Researcher: The target is a MerR-family transcriptional regulator with this sequence: MLIKDLAERAGVSVKAVRYYESRGLLAPARSANGYRDYDAADVLVVREIRALLSLGLTADETVPFVECLRAGNDRADVCPASLDAYRLRIAEIDERITELSRLRGELSGLLADAESYRTEEDA

The starting design is an 83-residue minibinder: GAEERVAAASAELDALEAEYEEVKASGDKEAGEKLMSAILTNDGTVERLRRRYASGPYAYLNPNLKEQLSRVDSLIEKHSALQ

The predicted pose of the binder on its target:
């Protein structure tokens, strides 16, 4: 299929497909006329990349998942390197949760102090 | 609703365009990689909305979605050139 057909089936723009190819995530065969000839496996790969990016992975971090699918697996997440990528992203999220919890605690304390001061003023 | 979803995607795109200028100025590689991930996520969101609203009562939103796609395409190109 042509790049426009791939983009439509995968739910991304043509520009996004070209970006993925530039990163080595797609390597389509060439037709006799020199056009890129994408297949159904490419649609699956682009859909997987799109889903992983929505979870905050970078394009480079999607490589283990793409390689897992290219190895003939039915799922991108059955390979050890894919599981490692999930763990790294989860750890990054956990770190952010810890930081936000600390900030929320600080604001809660400032609010409590302000409310106590105002209560003394009203007394 | 359909208008809220389109407006949310547009607001995120506005923020991504602003963040691009900050990343360009700073040269922060990690921030640049995360920015590209967010740009491509927005691309997928807008493409799905375009297909969803290609016909029916919300088809009047498609010109806006096509403009958003053009902006996303430009952002992908500009950000890729920073590499």
């Amino acid at each position: 299929m042509l790049i426009k057909d791939l983009a439509e089936r995968a739910g991304v723009s043509v520009k996004a497909v070209r970006y993925y190819e530039s990163r080595g995530l797609l390597a389509p065969a060439r037709s006799a006329n020199g056009y890129r000839d994408y297949d159904a496996a490419d649609v699956l790969v682009v859909r997987e990349i799109r889903a992983l990016l929505s979870l905050g992975l970078t394009a480079d971090e999607t490589v283990p998942f793409v390689e897992c699918l290219r190895a003939g697996n039915d799922r991108a997440d059955v390979c050890p390197a894919s599981l490692d990528a999930y763990r790294l992203r989860i750890a990054e999220i956990d770190e952010r949760i810890t930081e936000l919890s600390r900030l929320r605690g600080e604001l809660s304390g400032l609010l409590a102090d302000a409310e106590s001061y105002r209560t003394e003023e009203d007394a | 609703g359909a208008e809220e979803r389109v407006a949310a995607a547009s607001a995120e795109l506005d923020a991504l365009e602003a963040e691009y200028e900050e990343v360009k100025a700073s040269g922060d590689k990690e921030a640049g990689e995360k920015l590209m991930s967010a740009i491509l996520t927005n691309d997928g969101t807008v493409e799905r909305l375009r297909r969803r609203y290609a016909s029916g009562p919300y088809a009047y939103l498609n010109p806006n979605l096509k403009e958003q796609l053009s902006r996303v395409d430009s952002l992908i190109e500009k950000h890729s050139a920073l590499q």

Where do they meet?

Modeller: The binder's second helix runs along the target, from E8, G11, V12 and S13, across a hydrophobic patch of A16, Y19, Y20 and L53, to T58 and E92. Its third helix lies beside target K15. All structures here are predicted, and the binding outcomes are computed from them, not measured. Each design is compared with the parent sequence, the best one so far.

Researcher: What does K to G at position 34 do?

Modeller: Predicted binding is far weaker. Binder K34, in the second helix, forms a salt bridge with target E92, and with glycine no reliable binding arrangement emerges. Glycine removes the charge and may also loosen the helix.

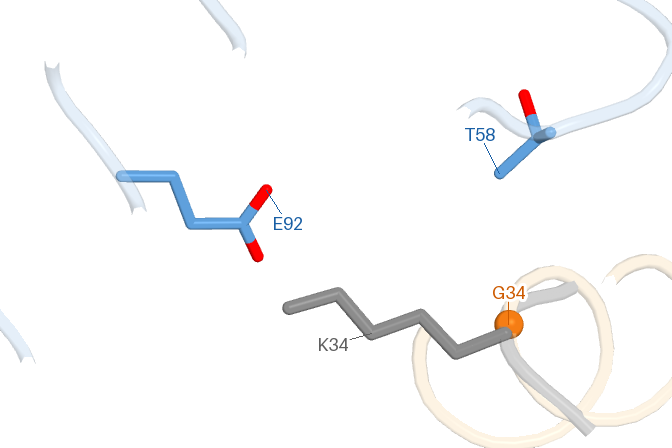
K to G at position 34, overlaid on the parent pose, with the old side chain gray, the new residue orange, and target T58 and E92 blue. In every panel, a dashed line is a polar contact in that particular model; the discussion ignores those that don't recur across predictions.

Researcher: And L to M at position 40?

Modeller: That is expected to hurt badly. Binder L40 reaches from the second helix to target A16, Y19, Y20 and L53. Methionine is also hydrophobic, yet the binder's placement becomes uncertain, suggesting that leucine's shape matters.

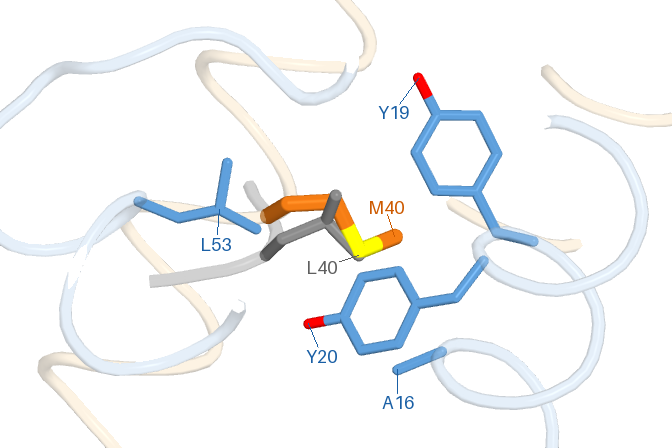
L to M at position 40, among target A16, Y19, Y20 and L53.

Researcher: What about D to N at position 43?

Modeller: The modelled interaction gets much weaker. Binder D43, a turn further along, rests against target S13 and hydrogen bonds to its side chain and backbone. Asparagine yields no dependable complex despite its similar size, perhaps because those bonds need the carboxylate's two acceptor oxygens.

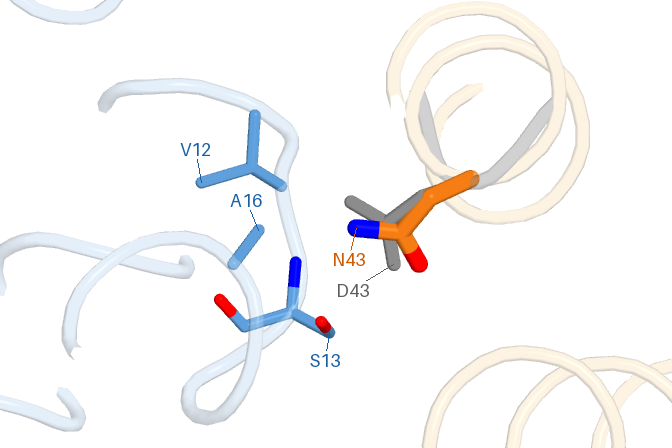
D to N at position 43, overlaid on the parent pose near target V12, S13 and A16.

Researcher: Suppose E to I at position 33 comes with E to L at position 47?

Modeller: The predicted effect is strongly negative. In the second helix, binder E33 touches target T58 near the like-charged D60, while binder E47 lies against target G11 and V12. Easing that repulsion sounds useful, but the design has no clear position on the target, and neither substitution can be singled out.

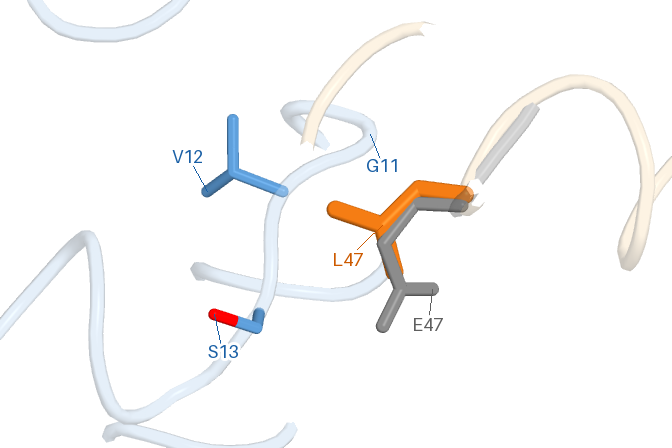
E to L at position 47, overlaid on the parent pose near target G11, V12 and S13.

Researcher: How about S to R at position 37 with I to M at position 76?

Modeller: This design is predicted to bind far more weakly, with no settled placement. Binder S37, in the second helix, hydrogen bonds to the backbone of target L53 and L57. Binder I76, in the third, only grazes target S13, K15, A16 and Y19. Arginine may be too bulky so near the backbone, though methionine could contribute.

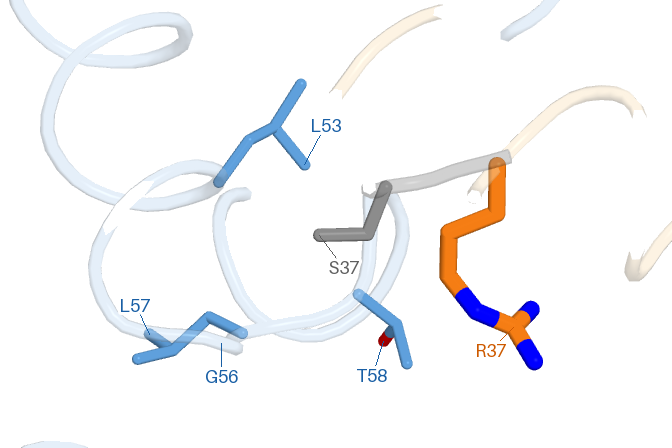
S to R at position 37, beside target L53, G56, L57 and T58.

Researcher: What does D to E at position 73 do?

Modeller: Predicted binding is far stronger, and this becomes the parent sequence. Binder D73, in the third helix, touches target K15, whereas E73 reaches both K15 and S13. The extra methylene probably supplies reach while preserving the charge. Binder Q83 also gains a hydrogen bond to target Y19.

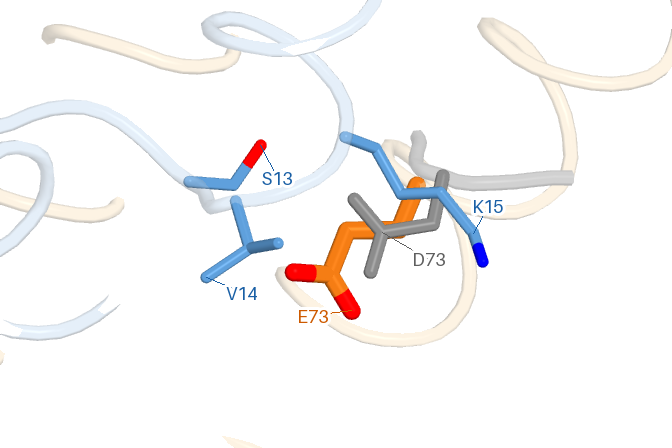
D to E at position 73, beside target S13, V14 and K15.

Researcher: And L to F at position 40?

Modeller: The modelled interaction gets far weaker. Leucine's fit against target A16, Y19, Y20 and L53 gives way to an uncertain complex. A rigid aromatic ring may be too large for that space.

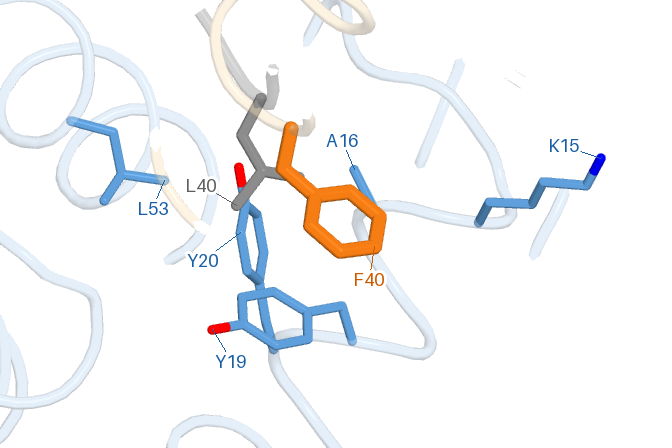
L to F at position 40, among target K15, A16, Y19, Y20 and L53.

Researcher: What about E to L at position 73 with I to E at position 76?

Modeller: Together they are expected to hurt greatly, and the binder has no convincing placement. In the parent sequence, E73 meets target S13 and K15, and I76 now rests on target A16. Removing an acid beside lysine and adding one against alanine could each be costly.

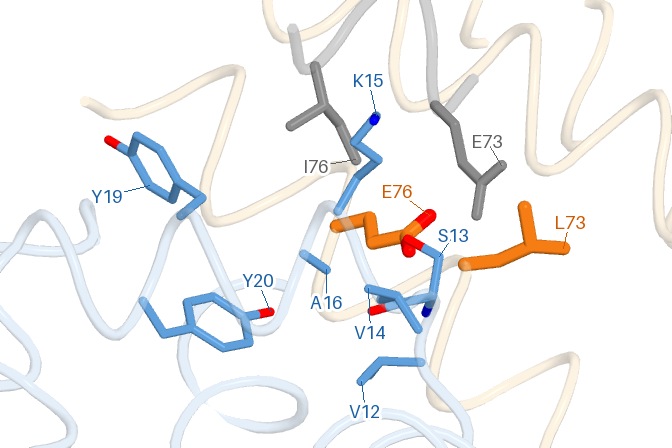
E to L at position 73 and I to E at position 76, overlaid on the parent pose near target S13, K15 and A16.

Researcher: How does L to G at position 40 fare?

Modeller: It is predicted to bind much more weakly, without a trustworthy pose. Glycine has no side chain to replace leucine's against target A16, Y19, Y20 and L53, so it probably leaves that patch uncovered.

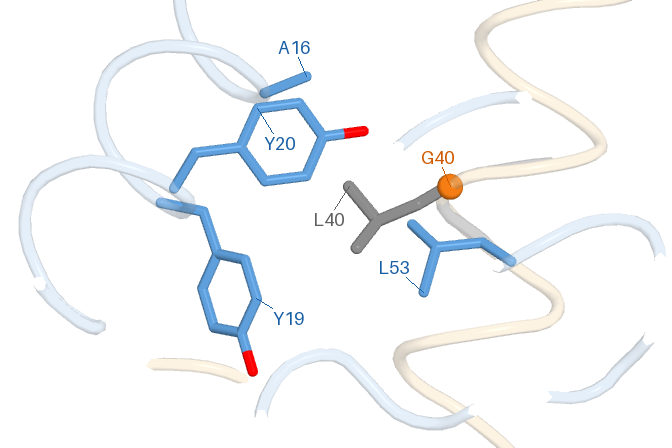
L to G at position 40, overlaid on the parent pose near target A16, Y19, Y20 and L53.

Researcher: And E to V at position 47?

Modeller: The predicted effect is positive, so V47 joins E73 in the parent sequence. Valine keeps glutamate's contacts with target G11 and V12 and adds S13. A compact nonpolar group may sit more snugly on this loop. Binder E73 also gains a hydrogen bond to the backbone of target K15, while binder R48 loses contact with target R50.

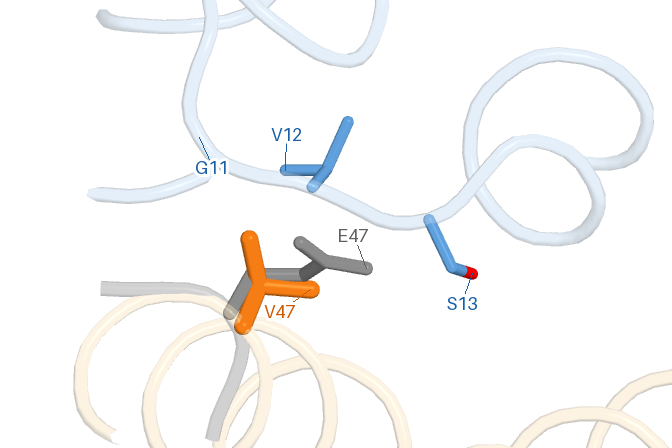
E to V at position 47, beside target G11, V12 and S13.

Researcher: Suppose D to T at position 43 comes with E to R at position 73?

Modeller: Predicted binding is much weaker, and the complex is poorly defined. Both binder acids make hydrogen bonds, D43 with target S13 and E73 with the backbone of target K15. Threonine may fail to reproduce the former, and arginine may repel the lysine, but their shares cannot be separated.

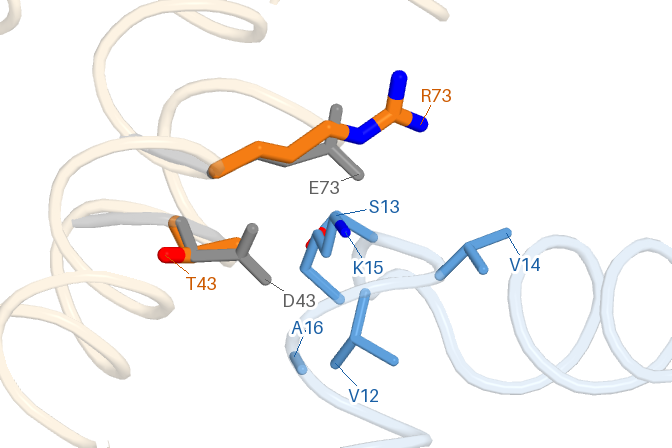
D to T at position 43 and E to R at position 73, overlaid on the parent pose near target S13 and K15.

Researcher: What does T to G at position 41 do?

Modeller: It is expected to hurt severely. Binder T41, in the second helix, leans on target S54, and the glycine design finds no reliable seat. Lost packing, a more flexible helix, or both could explain that.

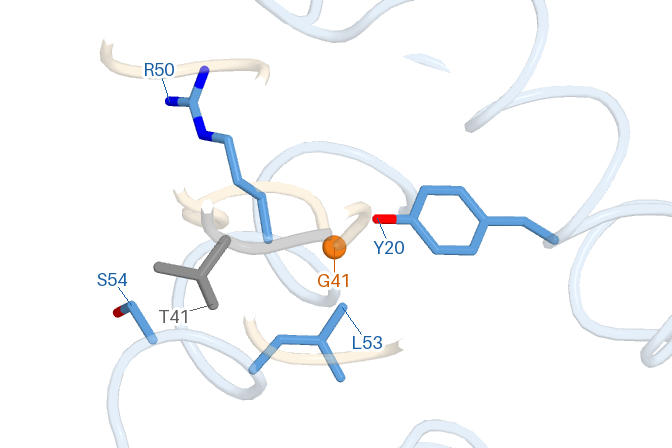
T to G at position 41, overlaid on the parent pose near target Y20, R50, L53 and S54.

Researcher: How about K to N at position 34 with E to Q at position 73?

Modeller: The modelled interaction gets much weaker, and its geometry is uncertain. Neutral amides replace binder K34, which pairs with target E92, and binder E73, which lies against target S13 and K15. Charge probably matters at one or both positions.

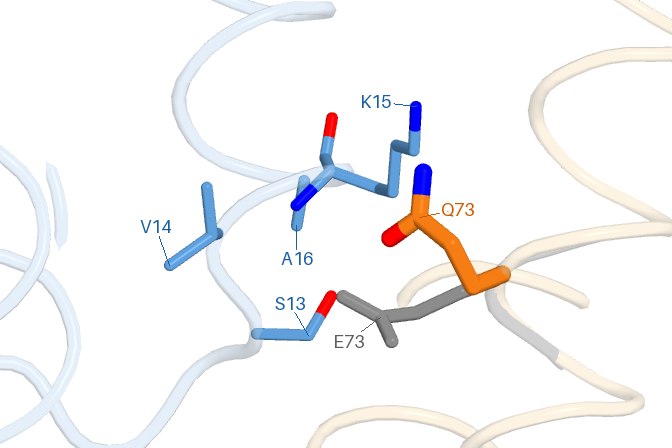
E to Q at position 73, overlaid on the parent pose near target S13, V14, K15 and A16.

Researcher: And I to K at position 76?

Modeller: The predicted effect is large and negative. Binder I76 now nestles against target K15 and A16, whereas lysine gives no credible arrangement. It plausibly sacrifices nonpolar packing while bringing two positive charges together.

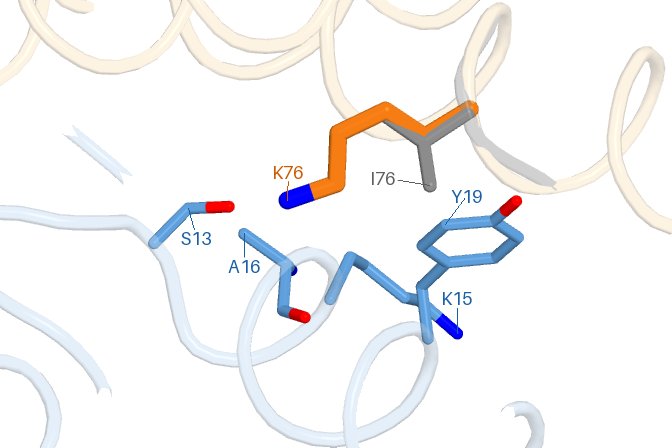
I to K at position 76, overlaid on the parent pose near target S13, K15, A16 and Y19.

Researcher: What about L to I at position 40?

Modeller: Predicted binding is far weaker. Isoleucine still touches target A16, Y19, Y20 and L53, so those contacts do not explain it. Elsewhere, binder E73 loses its hydrogen bond to the backbone of target K15, and binder S80 parts from target Y19. Branching nearer the backbone may shift how the binder sits.

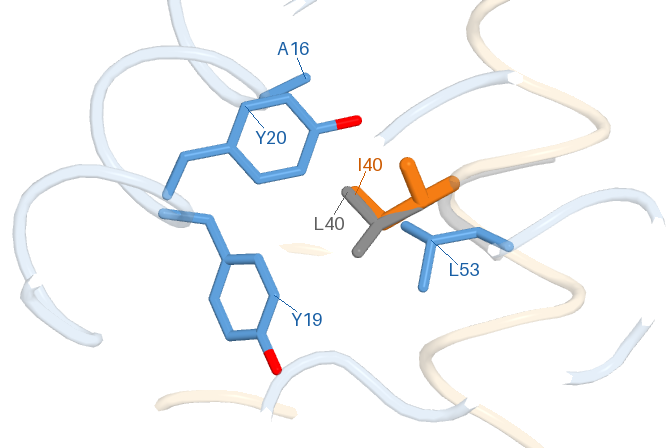
L to I at position 40, among target A16, Y19, Y20 and L53.

Researcher: And L to Y at position 40 with I to M at position 76?

Modeller: That design is predicted to bind far more weakly, with its placement unresolved. It alters both binder L40 on the hydrophobic patch and binder I76 against target K15 and A16. Crowding by tyrosine would fit the phenylalanine result, but methionine's own effect is unknown.

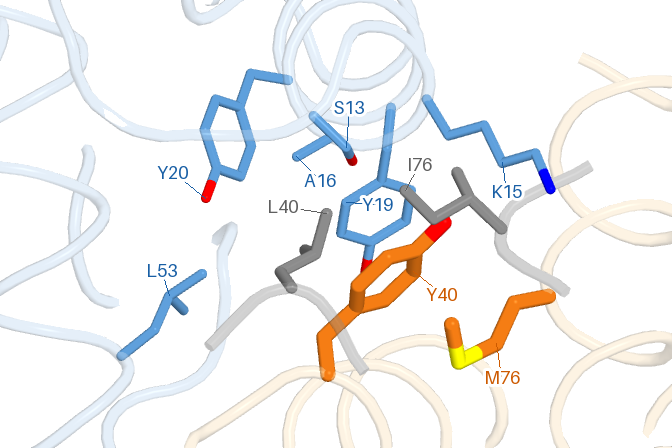
L to Y at position 40 and I to M at position 76, near target K15, A16, Y19, Y20 and L53.

Researcher: How about R to D at position 48 with E to D at position 77?

Modeller: The pair is expected to help, and both enter the parent sequence. Binder R48, in the second helix, has no lasting contact, while D48 forms a salt bridge with target R50. In the third helix, binder D77 keeps glutamate's salt bridge with target K15 and also packs against it. Both acids seem suited to their basic neighbours, so neither gets sole credit.

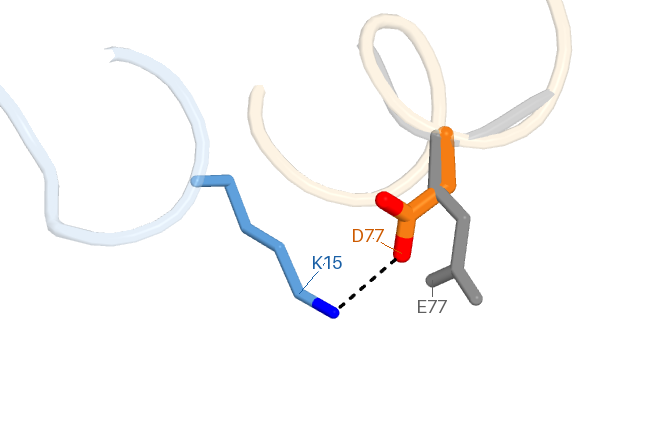
E to D at position 77, beside target K15.

Researcher: What about D to I at position 43 with K to R at position 78?

Modeller: The modelled interaction gets far weaker. Binder I43 touches target S13 but lacks aspartate's hydrogen bonds. Binder E73 gains a hydrogen bond to that serine but loses its bond to target K15, while binder V47 and I76 lose touch with target S13 and A16 respectively. Position 78, in the third helix, makes no consistent contact either way, so position 43 is the likelier cause, though it is not isolated.

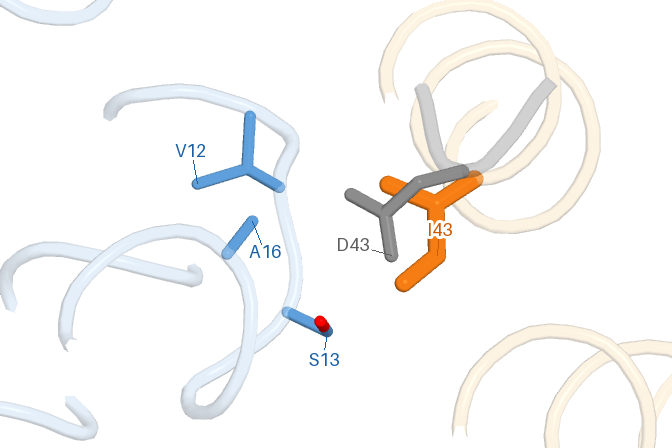
D to I at position 43, beside target V12, S13 and A16.

Researcher: And G to S at position 44?

Modeller: Predicted binding is essentially unchanged, so the parent sequence keeps glycine. Binder G44, in the second helix, only brushes target G11 and R50, and serine adds a similarly faint touch on target V12. Binder S37 loses its hydrogen bond to the backbone of target L53, with no evident net cost.

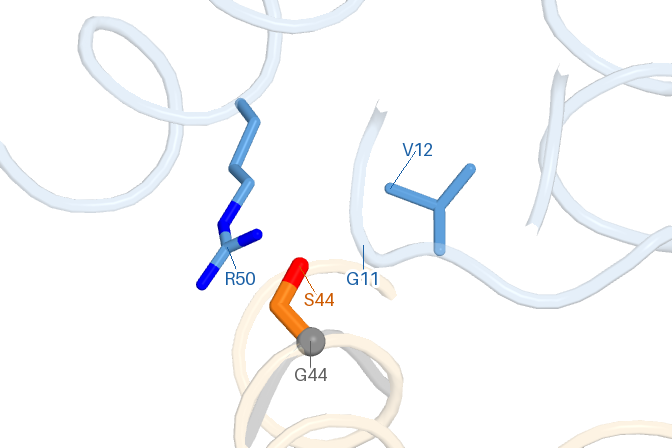
G to S at position 44, near target G11, V12 and R50.

Researcher: Which design comes out best overall?

Modeller: The one carrying E to V at position 47, R to D at position 48, D to E at position 73 and E to D at position 77. It is predicted to bind far more tightly than the start: GAEERVAAASAELDALEAEYEEVKASGDKEAGEKLMSAILTNDGTVVDLRRRYASGPYAYLNPNLKEQLSRVESLIDKHSALQ

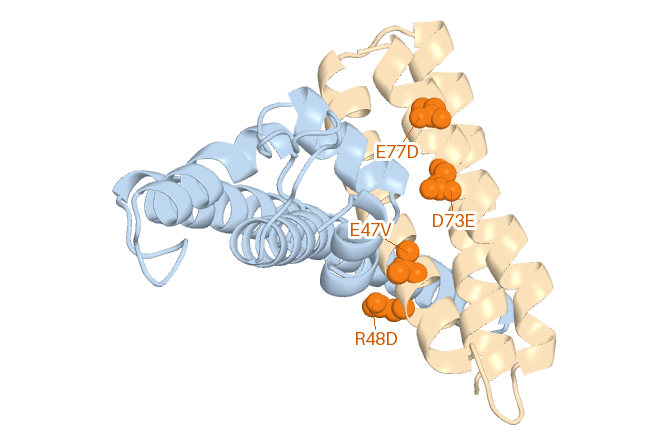
The whole final complex, with the target pale blue, the binder pale orange, and side chains that differ from the start as orange spheres.

Researcher: So what does this target want from a binder?

Modeller: The predictions favor leucine at binder position 40 on the hydrophobic patch, aspartate at 43 bonding to target S13, and compact valine at 47 on the same loop. They favor complementary charges: binder K34 for target E92, binder D48 for target R50, and binder E73 and D77 around target K15, though D48 and D77 are supported only as a pair. The best design also keeps small polar binder S37 and T41 near target L53, and nonpolar binder I76 against target K15 and A16.

They disfavor glycine at binder positions 34, 40 and 41, lysine at 76, and losing the acid at 43. Even close relatives, such as methionine or isoleucine at 40 and asparagine at 43, are expected to hurt greatly.